# Fitting an antibody Fv to an EthD domain-containing protein

A protein surface that mixes hydrophobic side chains with charged ones poses a double problem. A binder must cover the oily groups closely while offering new partners to the polar groups it takes away from water. Here the surface belongs to an EthD domain-containing protein, and the binder is an antibody Fv.

Target sequence: MIKVSILYPYRENGHFDVDYYCVTHMPLAAKLFGPSLKGWSVDVGINAGPPGTPPPYVAAGHFLFDSTDDFYKVSKSASEQLMADIPNYTDAGNGTTLISEIRISV

Starting Fv: VH: QVQLVQSGAEVKKPGSSVKVSCKASGGTSSHSVISWVRQAPGQGLEYLGYIDPEYDLTNYNEKFKGRVTITADKSTSTAYMELSSLRSEDTAVYYCARTENPKGGPSSPFSVWGQGTMVTVSS VL: DVVMTQSPLSLPVTLGQPASISCRSSQSLLEAVGKSGLNWFQQRPGQSPRRLIYKGSIRASGVPDRFSGSGSGTDFTLKISRVEAEDVGVYYCMQTYQLPSTFGQGTKLEIK

Modelled complex:
Amino acid sequence: MIKVSILYPYRENGHFDVDYYCVTHMPLAAKLFGPSLKGWSVDVGINAGPPGTPPPYVAAGHFLFDSTDDFYKVSKSASEQLMADIPNYTDAGNGTTLISEIRISV
Amino acid sequence: QVQLVQSGAEVKKPGSSVKVSCKASGGTSSHSVISWVRQAPGQGLEYLGYIDPEYDLTNYNEKFKGRVTITADKSTSTAYMELSSLRSEDTAVYYCARTENPKGGPSSPFSVWGQGTMVTVSS
Amino acid sequence: DVVMTQSPLSLPVTLGQPASISCRSSQSLLEAVGKSGLNWFQQRPGQSPRRLIYKGSIRASGVPDRFSGSGSGTDFTLKISRVEAEDVGVYYCMQTYQLPSTFGQGTKLEIK
């Protein structure tokens, strides 16, 4: 099982609308990815390791797929609409993508 | 400037269904979501779910276990909420509310509310 | 579900005096940029709810400046600096941070 993480850097004067991201953008992504998508979640940054320090990321969206092939099969057709929606919740542009293999989950 | 106008009051028997309409008028389009909320007599507010007509997305409060269906007709700027298998505890005023999503700025949740539709379920 | 708890549930106030309503969430509503998914509504007798405050502290268009929202994380406050007769009604907090959206029980404000 693999996880696709979209990480948005924290920017002191940046805009990120968490409500829109959770209510509209991430559900749109789930709809466009369809049945290949096995789960998704949203994280909101609290702080870096030391308490009271700015988090490195303001938010992260996560998607679960059985394989990278399953993700790439659907990501190309979804990307145009998802990228066009980014200005509705952030002025950061594209987030940073991390594709990882889940080796252990308890 | 946007106004939400709901359909009129309804009296229903237990086990039947009701469909309430919510028509938007008077606004320039920004991306928006229509949510549904109910209020039993003398009680607080309870969230039912939403529709995003532009993306054809819906989400429902799981408490209603598939009894709620929310739809929209973009050509008439009208959203609908249908509640099936009605029970006496479904007696409430049903409201629609609009969330606005301006580009590049924060969302504006529940900025405009309809006038409410009384649904009475009695045997 | 995020549980929203309001206090007091009943708030008698003298005209011209300040009023304060508390709302507590069962989990944090904090956004990294300091805006919370916490909203405040007024429902006058026999009327639909009217939005007063959204994103924790942003006053809605057309809402008098005597209304203000503050707080973050789990603890939020609606303040009315000088209560007027037209302020009678029930006040609700609502979180839009996590689905399903949830409301506080309401606070009934009355003139004593």

However plausible they seem, the structures and binding effects below are computed, not measured. Binder residues are marked HC (heavy chain) or LC (light chain), and unmarked residues belong to the target. Numbering runs sequentially along each chain. Each mutant is compared with its parent, the best design so far.

## HC G105T

The binder with HC G105T is a weaker predicted hit than the parent. Threonine adds a branched side chain to CDR-H3 and may restrict a backbone that glycine leaves flexible. Neither Fv can be placed reliably on the target, so contacts cannot confirm this.

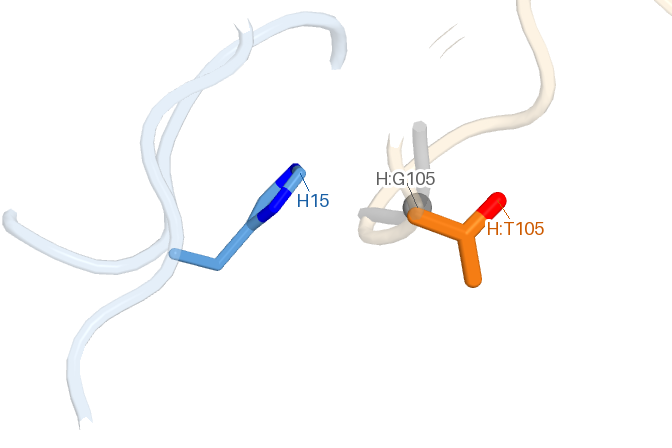
HC G105T near target H15, with the old side chain gray, the new one orange and target residues blue. Each close-up shows one of several predicted models, with close polar atoms joined by dashes; only those that persist from model to model count as bonds in the text.

## HC Y55N

The HC Y55N mutant looks like a step backward in the predictions. A large aromatic ring in CDR-H2 gives way to a small amide, but the binding geometry is too uncertain to say what is lost.

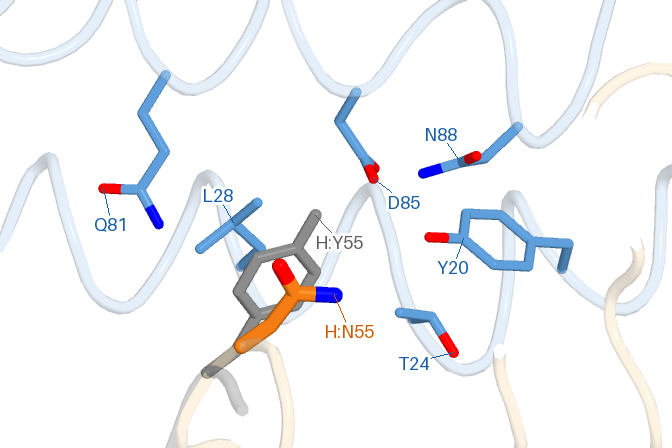
HC Y55N with target Y20, T24, L28 and D85.

## HC G104I

There is reason to expect that HC G104I weakens binding. Isoleucine may be too bulky for this part of CDR-H3, although no dependable model of the complex supports that inference.

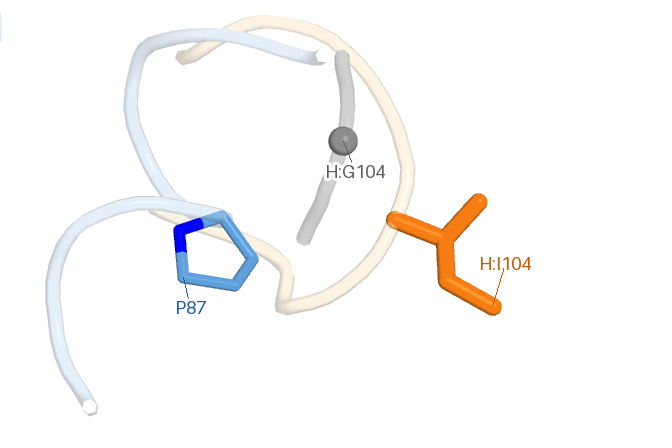
HC G104I beside target P87.

## LC A32S

For LC A32S, predicted binding is down. Serine adds a polar hydroxyl to a small nonpolar side chain in CDR-L1. With the Fv's placement unsettled, the cause remains open.

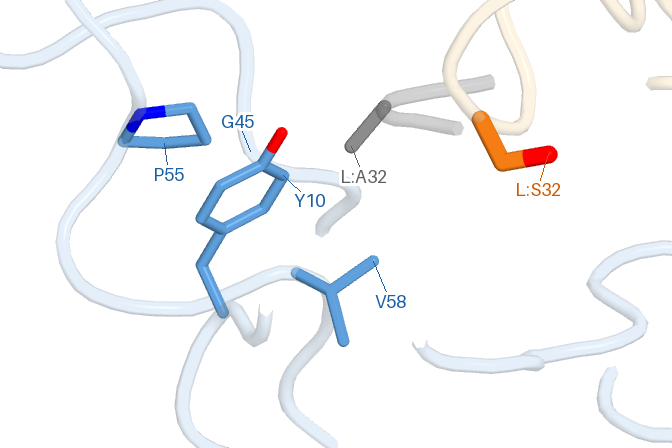
LC A32S with target Y10, G45, P55 and V58.

## HC K103R

HC K103R gives a weaker predicted hit than the parent. This CDR-H3 change keeps the positive charge but spreads it over a broader group. No trustworthy contacts account for the decline.

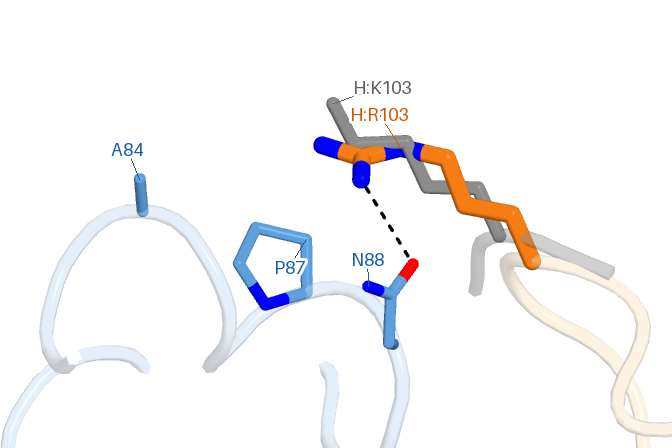
HC K103R with target A84, P87 and N88.

## HC Y55F + HC N101D

As modelled, HC Y55F + HC N101D looks like a setback. CDR-H2 loses a hydroxyl and CDR-H3 gains a negative charge. The complex remains poorly defined, and the two effects cannot be separated.

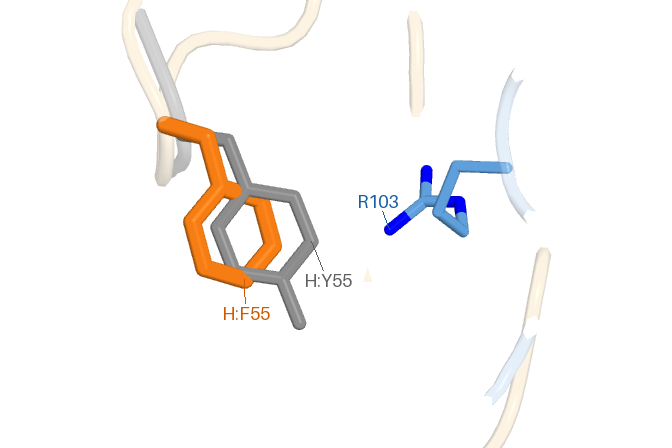
HC Y55F near target R103, with the parent laid onto the mutant's pose.

## HC L57Q + LC V33L

HC L57Q + LC V33L is expected to weaken binding. The pair makes CDR-H2 more polar and enlarges an aliphatic side chain in CDR-L1, again without interpretable contacts. The starting Fv remains the parent.

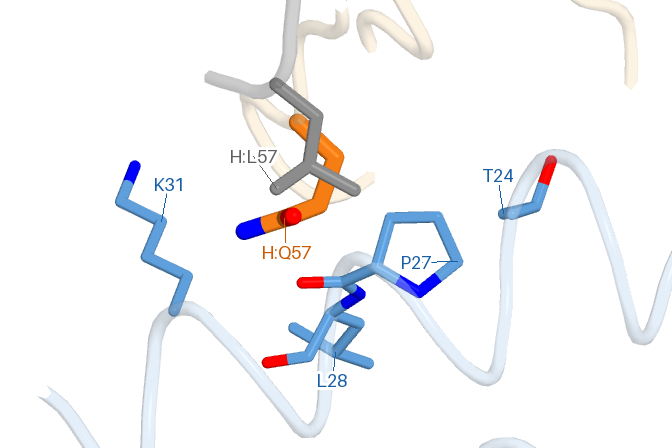
HC L57Q with target T24, P27, L28 and K31.

## LC S101Y

The prediction for LC S101Y is that binding goes up. With serine at this CDR-L3 position, the Fv has no well-defined placement. With tyrosine it has one, in which the new side chain lies against V23 and hydrogen-bonds to D19.

These target residues sit about one helical turn apart, so a ring tipped with a hydroxyl plausibly serves both the nonpolar valine and the nearby carboxylate. This mutant becomes the parent.

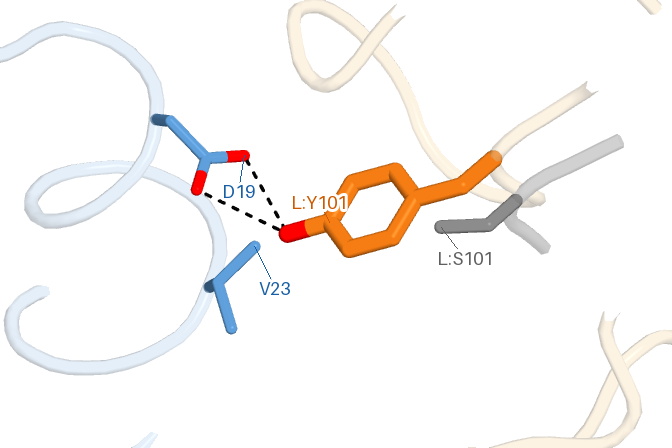
LC S101Y with target D19 and V23.

## HC Y55F + LC E31H

The binder with HC Y55F + LC E31H is a weaker predicted hit than the parent. HC Y55 rests against T24, L28 and D85, hydrogen-bonds to D85, and makes a backbone hydrogen bond to K31. Phenylalanine, lacking the hydroxyl, loses D85 but keeps the rest.

In CDR-L1, LC H31 retains glutamate's contact with V18 and adds V44. Elsewhere, the salt bridge from LC K55 to D17 and the hydrogen bond from LC Y101 to D19 disappear. The polar losses may outweigh the gains, but neither change can be blamed alone.

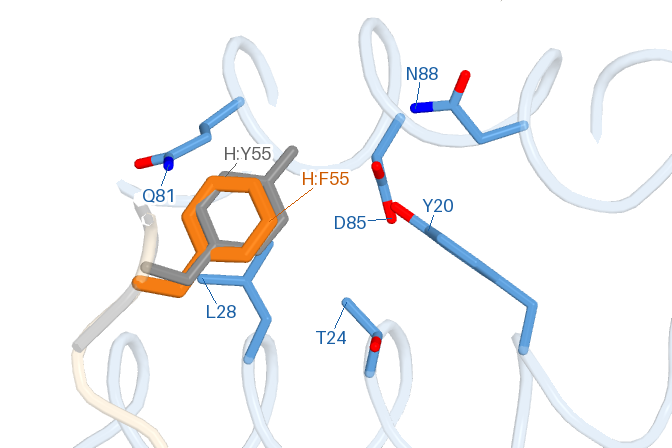
HC Y55F with target Y20, T24, L28 and D85.

## HC P106E

Honestly, the HC P106E mutant looks like a wash in the predictions. The CDR-H3 proline only grazes H15 and D17, whereas glutamate brings a negative charge close to that of D17. The LC K55 salt bridge to D17 is lost, while HC D52 gains a hydrogen bond to T24, perhaps in compensation. The parent is kept.

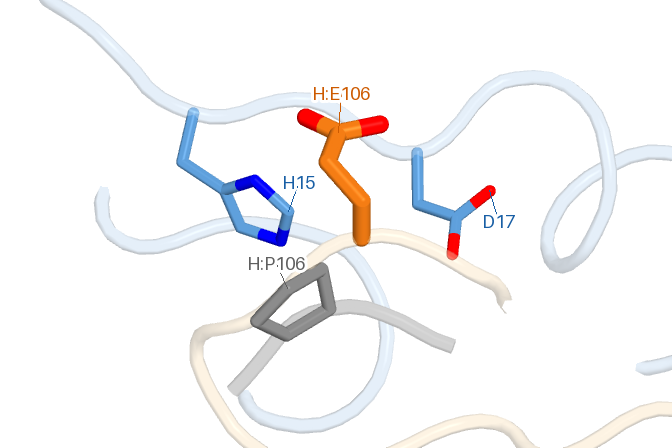
HC P106E with target H15 and D17.

## LC V33Y

There is reason to expect that LC V33Y strengthens binding. Valine in CDR-L1 scarcely reaches Y10. Tyrosine lies against the loop residues Y10, G14, H15 and F16 and the strand residue V58, and it hydrogen-bonds to the backbone of R11. Neighbouring LC A32 also gains contact with F16.

The broad ring probably fills space that valine leaves empty while satisfying a polar backbone group. The change is carried forward.

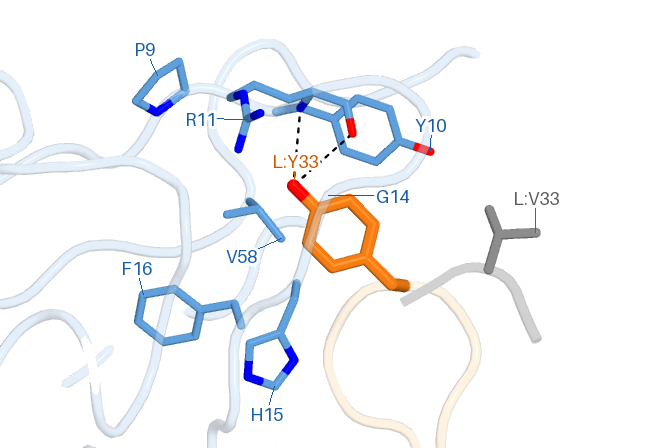
LC V33Y with target Y10, R11, G14, H15, F16 and V58.

## HC Y55K + HC K103A

For HC Y55K + HC K103A, predicted binding is sharply down. HC K55 still touches T24 and L28 and replaces tyrosine's hydrogen bond to D85 with a salt bridge, but the backbone bond to K31 is gone. HC A103 loses lysine's hydrogen bond to the A84 backbone and merely brushes P87 and N88. A new charge pair apparently cannot repay the combined losses.

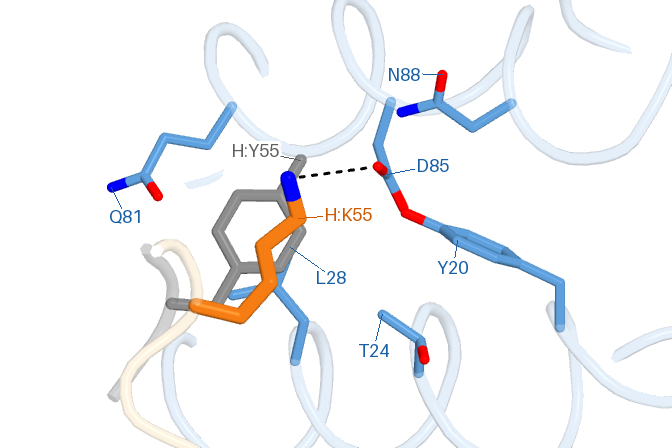
HC Y55K with target Y20, T24, L28 and D85.

## HC Y55L + HC K103R

HC Y55L + HC K103R yields a weaker computed hit than the parent. Leucine keeps L28 and the backbone bond to K31 but gives up T24 and D85. Arginine preserves the bond to the A84 backbone and adds contact with P87. Leucine's shorter reach is a plausible cause, although HC K103R also fares worse alone in the starting Fv.

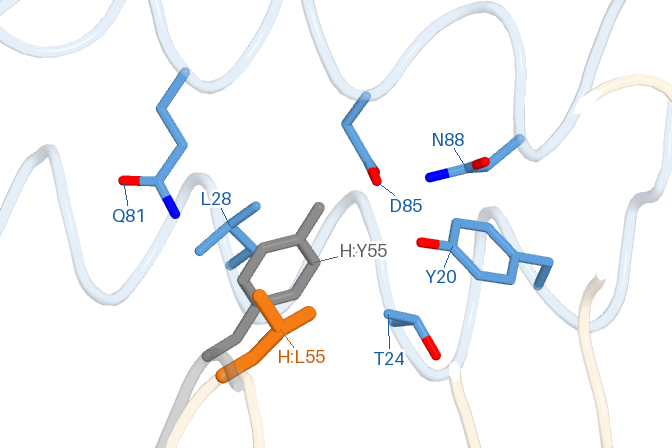
HC Y55L with target Y20, T24, L28 and D85.

## HC H31F

The modelled HC H31F mutant looks like a step backward. Histidine in CDR-H1 leans on Y20, whereas phenylalanine finds no lasting partner. Other contacts slip too, including the bond from HC K103 to the A84 backbone, though HC D52 gains one to T24. The smaller, more polar ring seems to fit better.

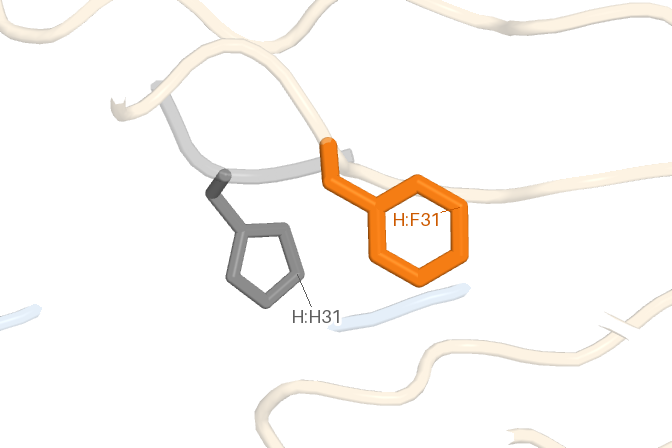
HC H31F, with the parent laid onto the mutant's pose and no target residue close enough to draw.

## HC G104A

HC G104A is expected to make binding neither stronger nor weaker. Glycine makes only glancing contact with P87, while alanine forms a backbone-to-backbone hydrogen bond with it, to no evident benefit. This position may tolerate a methyl group more readily than isoleucine, though those two mutants have different parents. Glycine stays.

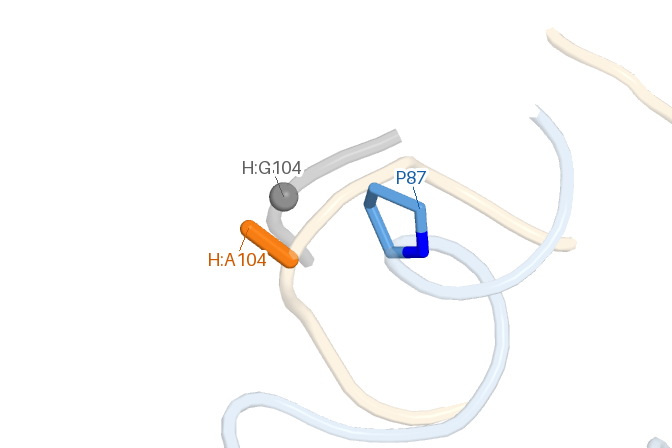
HC G104A beside target P87.

## HC S29P + HC N101F

The call for HC S29P + HC N101F is that predicted binding is up. Neither serine nor proline at the CDR-H1 position holds a contact with the target. In CDR-H3, asparagine touches only Y20, while phenylalanine spreads across D19, Y20 and V23.

The surrounding interface shifts. HC H31 reaches T24, and hydrogen bonds form from HC D52 to T24 and from HC S107 to D19. In exchange, HC D56 loses a salt bridge to K31, HC K103 its bond to A84, and HC Y55 its packing against D85.

Better coverage of the helix by phenylalanine is a reasonable explanation, but proline could contribute by stiffening its loop. Both changes are carried forward.

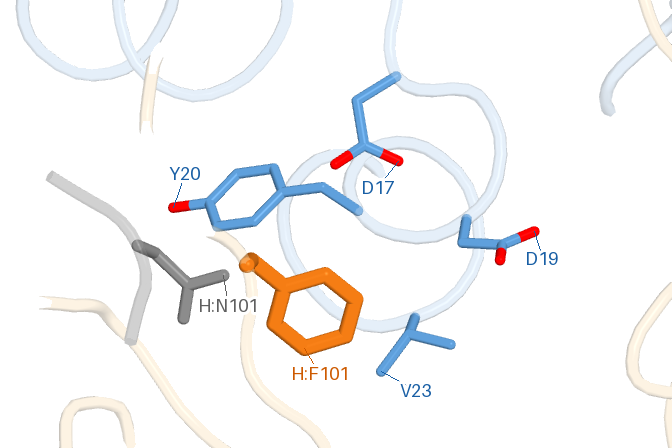
HC N101F with target D17, D19, Y20 and V23.

## HC K103V + LC E31R

The binder with HC K103V + LC E31R is a far weaker predicted hit than the parent. In the parent, HC K103 lies against N88 and LC E31 sits near the like-charged D19. Reversing that charge might seem helpful, yet the mutant can no longer be placed reliably on the target. Either change, or both, could be responsible, and neither is kept.

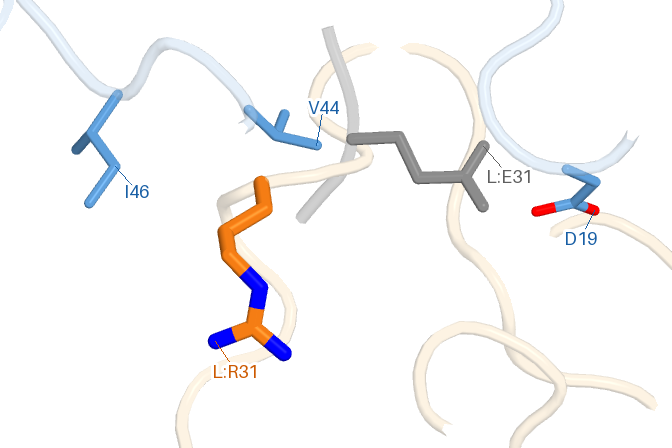
LC E31R with target D19, V44 and I46, the mutant laid onto the parent's pose.

## HC S29P + HC N101F + LC V33Y + LC S101Y

The best design of the series carries these four changes and is predicted to bind far better than the starting Fv, with a well-defined interface.

Its sequence: VH: QVQLVQSGAEVKKPGSSVKVSCKASGGTPSHSVISWVRQAPGQGLEYLGYIDPEYDLTNYNEKFKGRVTITADKSTSTAYMELSSLRSEDTAVYYCARTEFPKGGPSSPFSVWGQGTMVTVSS VL: DVVMTQSPLSLPVTLGQPASISCRSSQSLLEAYGKSGLNWFQQRPGQSPRRLIYKGSIRASGVPDRFSGSGSGTDFTLKISRVEAEDVGVYYCMQTYQLPYTFGQGTKLEIK

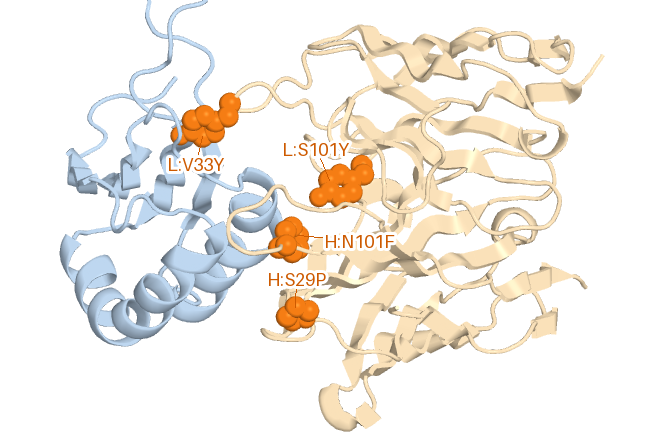
The whole final complex, with the target pale blue, the binder pale orange and side chains that differ from the start as orange spheres.

## What this target asks of a binder

The predictions favor aromatic coverage of the helical surface from D19 to L28, bordered by hydrogen bonds. HC F101 covers D19, Y20 and V23, while HC V33 and HC Y50 also meet V23, and HC L57 extends over P27 and L28. HC H31 contacts Y20 and T24. Polar partners complete the patch: HC D52 for T24, and HC S107 and LC K55 for D19.

Tyrosine is favored where packing and hydrogen bonding are available together. LC Y33 joins Y10 and V58 to the R11 backbone, and HC Y55 spans T24, L28 and D85. LC Y101 is favored over serine too, although its contacts are not among those seen in the final model.

The predictions disfavor every mutant that replaces HC Y55 or HC K103, though most of these carry a second change. They also disfavor branched side chains in place of HC G104 or HC G105, serine in place of LC A32, and phenylalanine in place of HC H31. Charge matching brings no predicted gain in the pairs tried, and a ring appears useful only where it has target surface to lie against.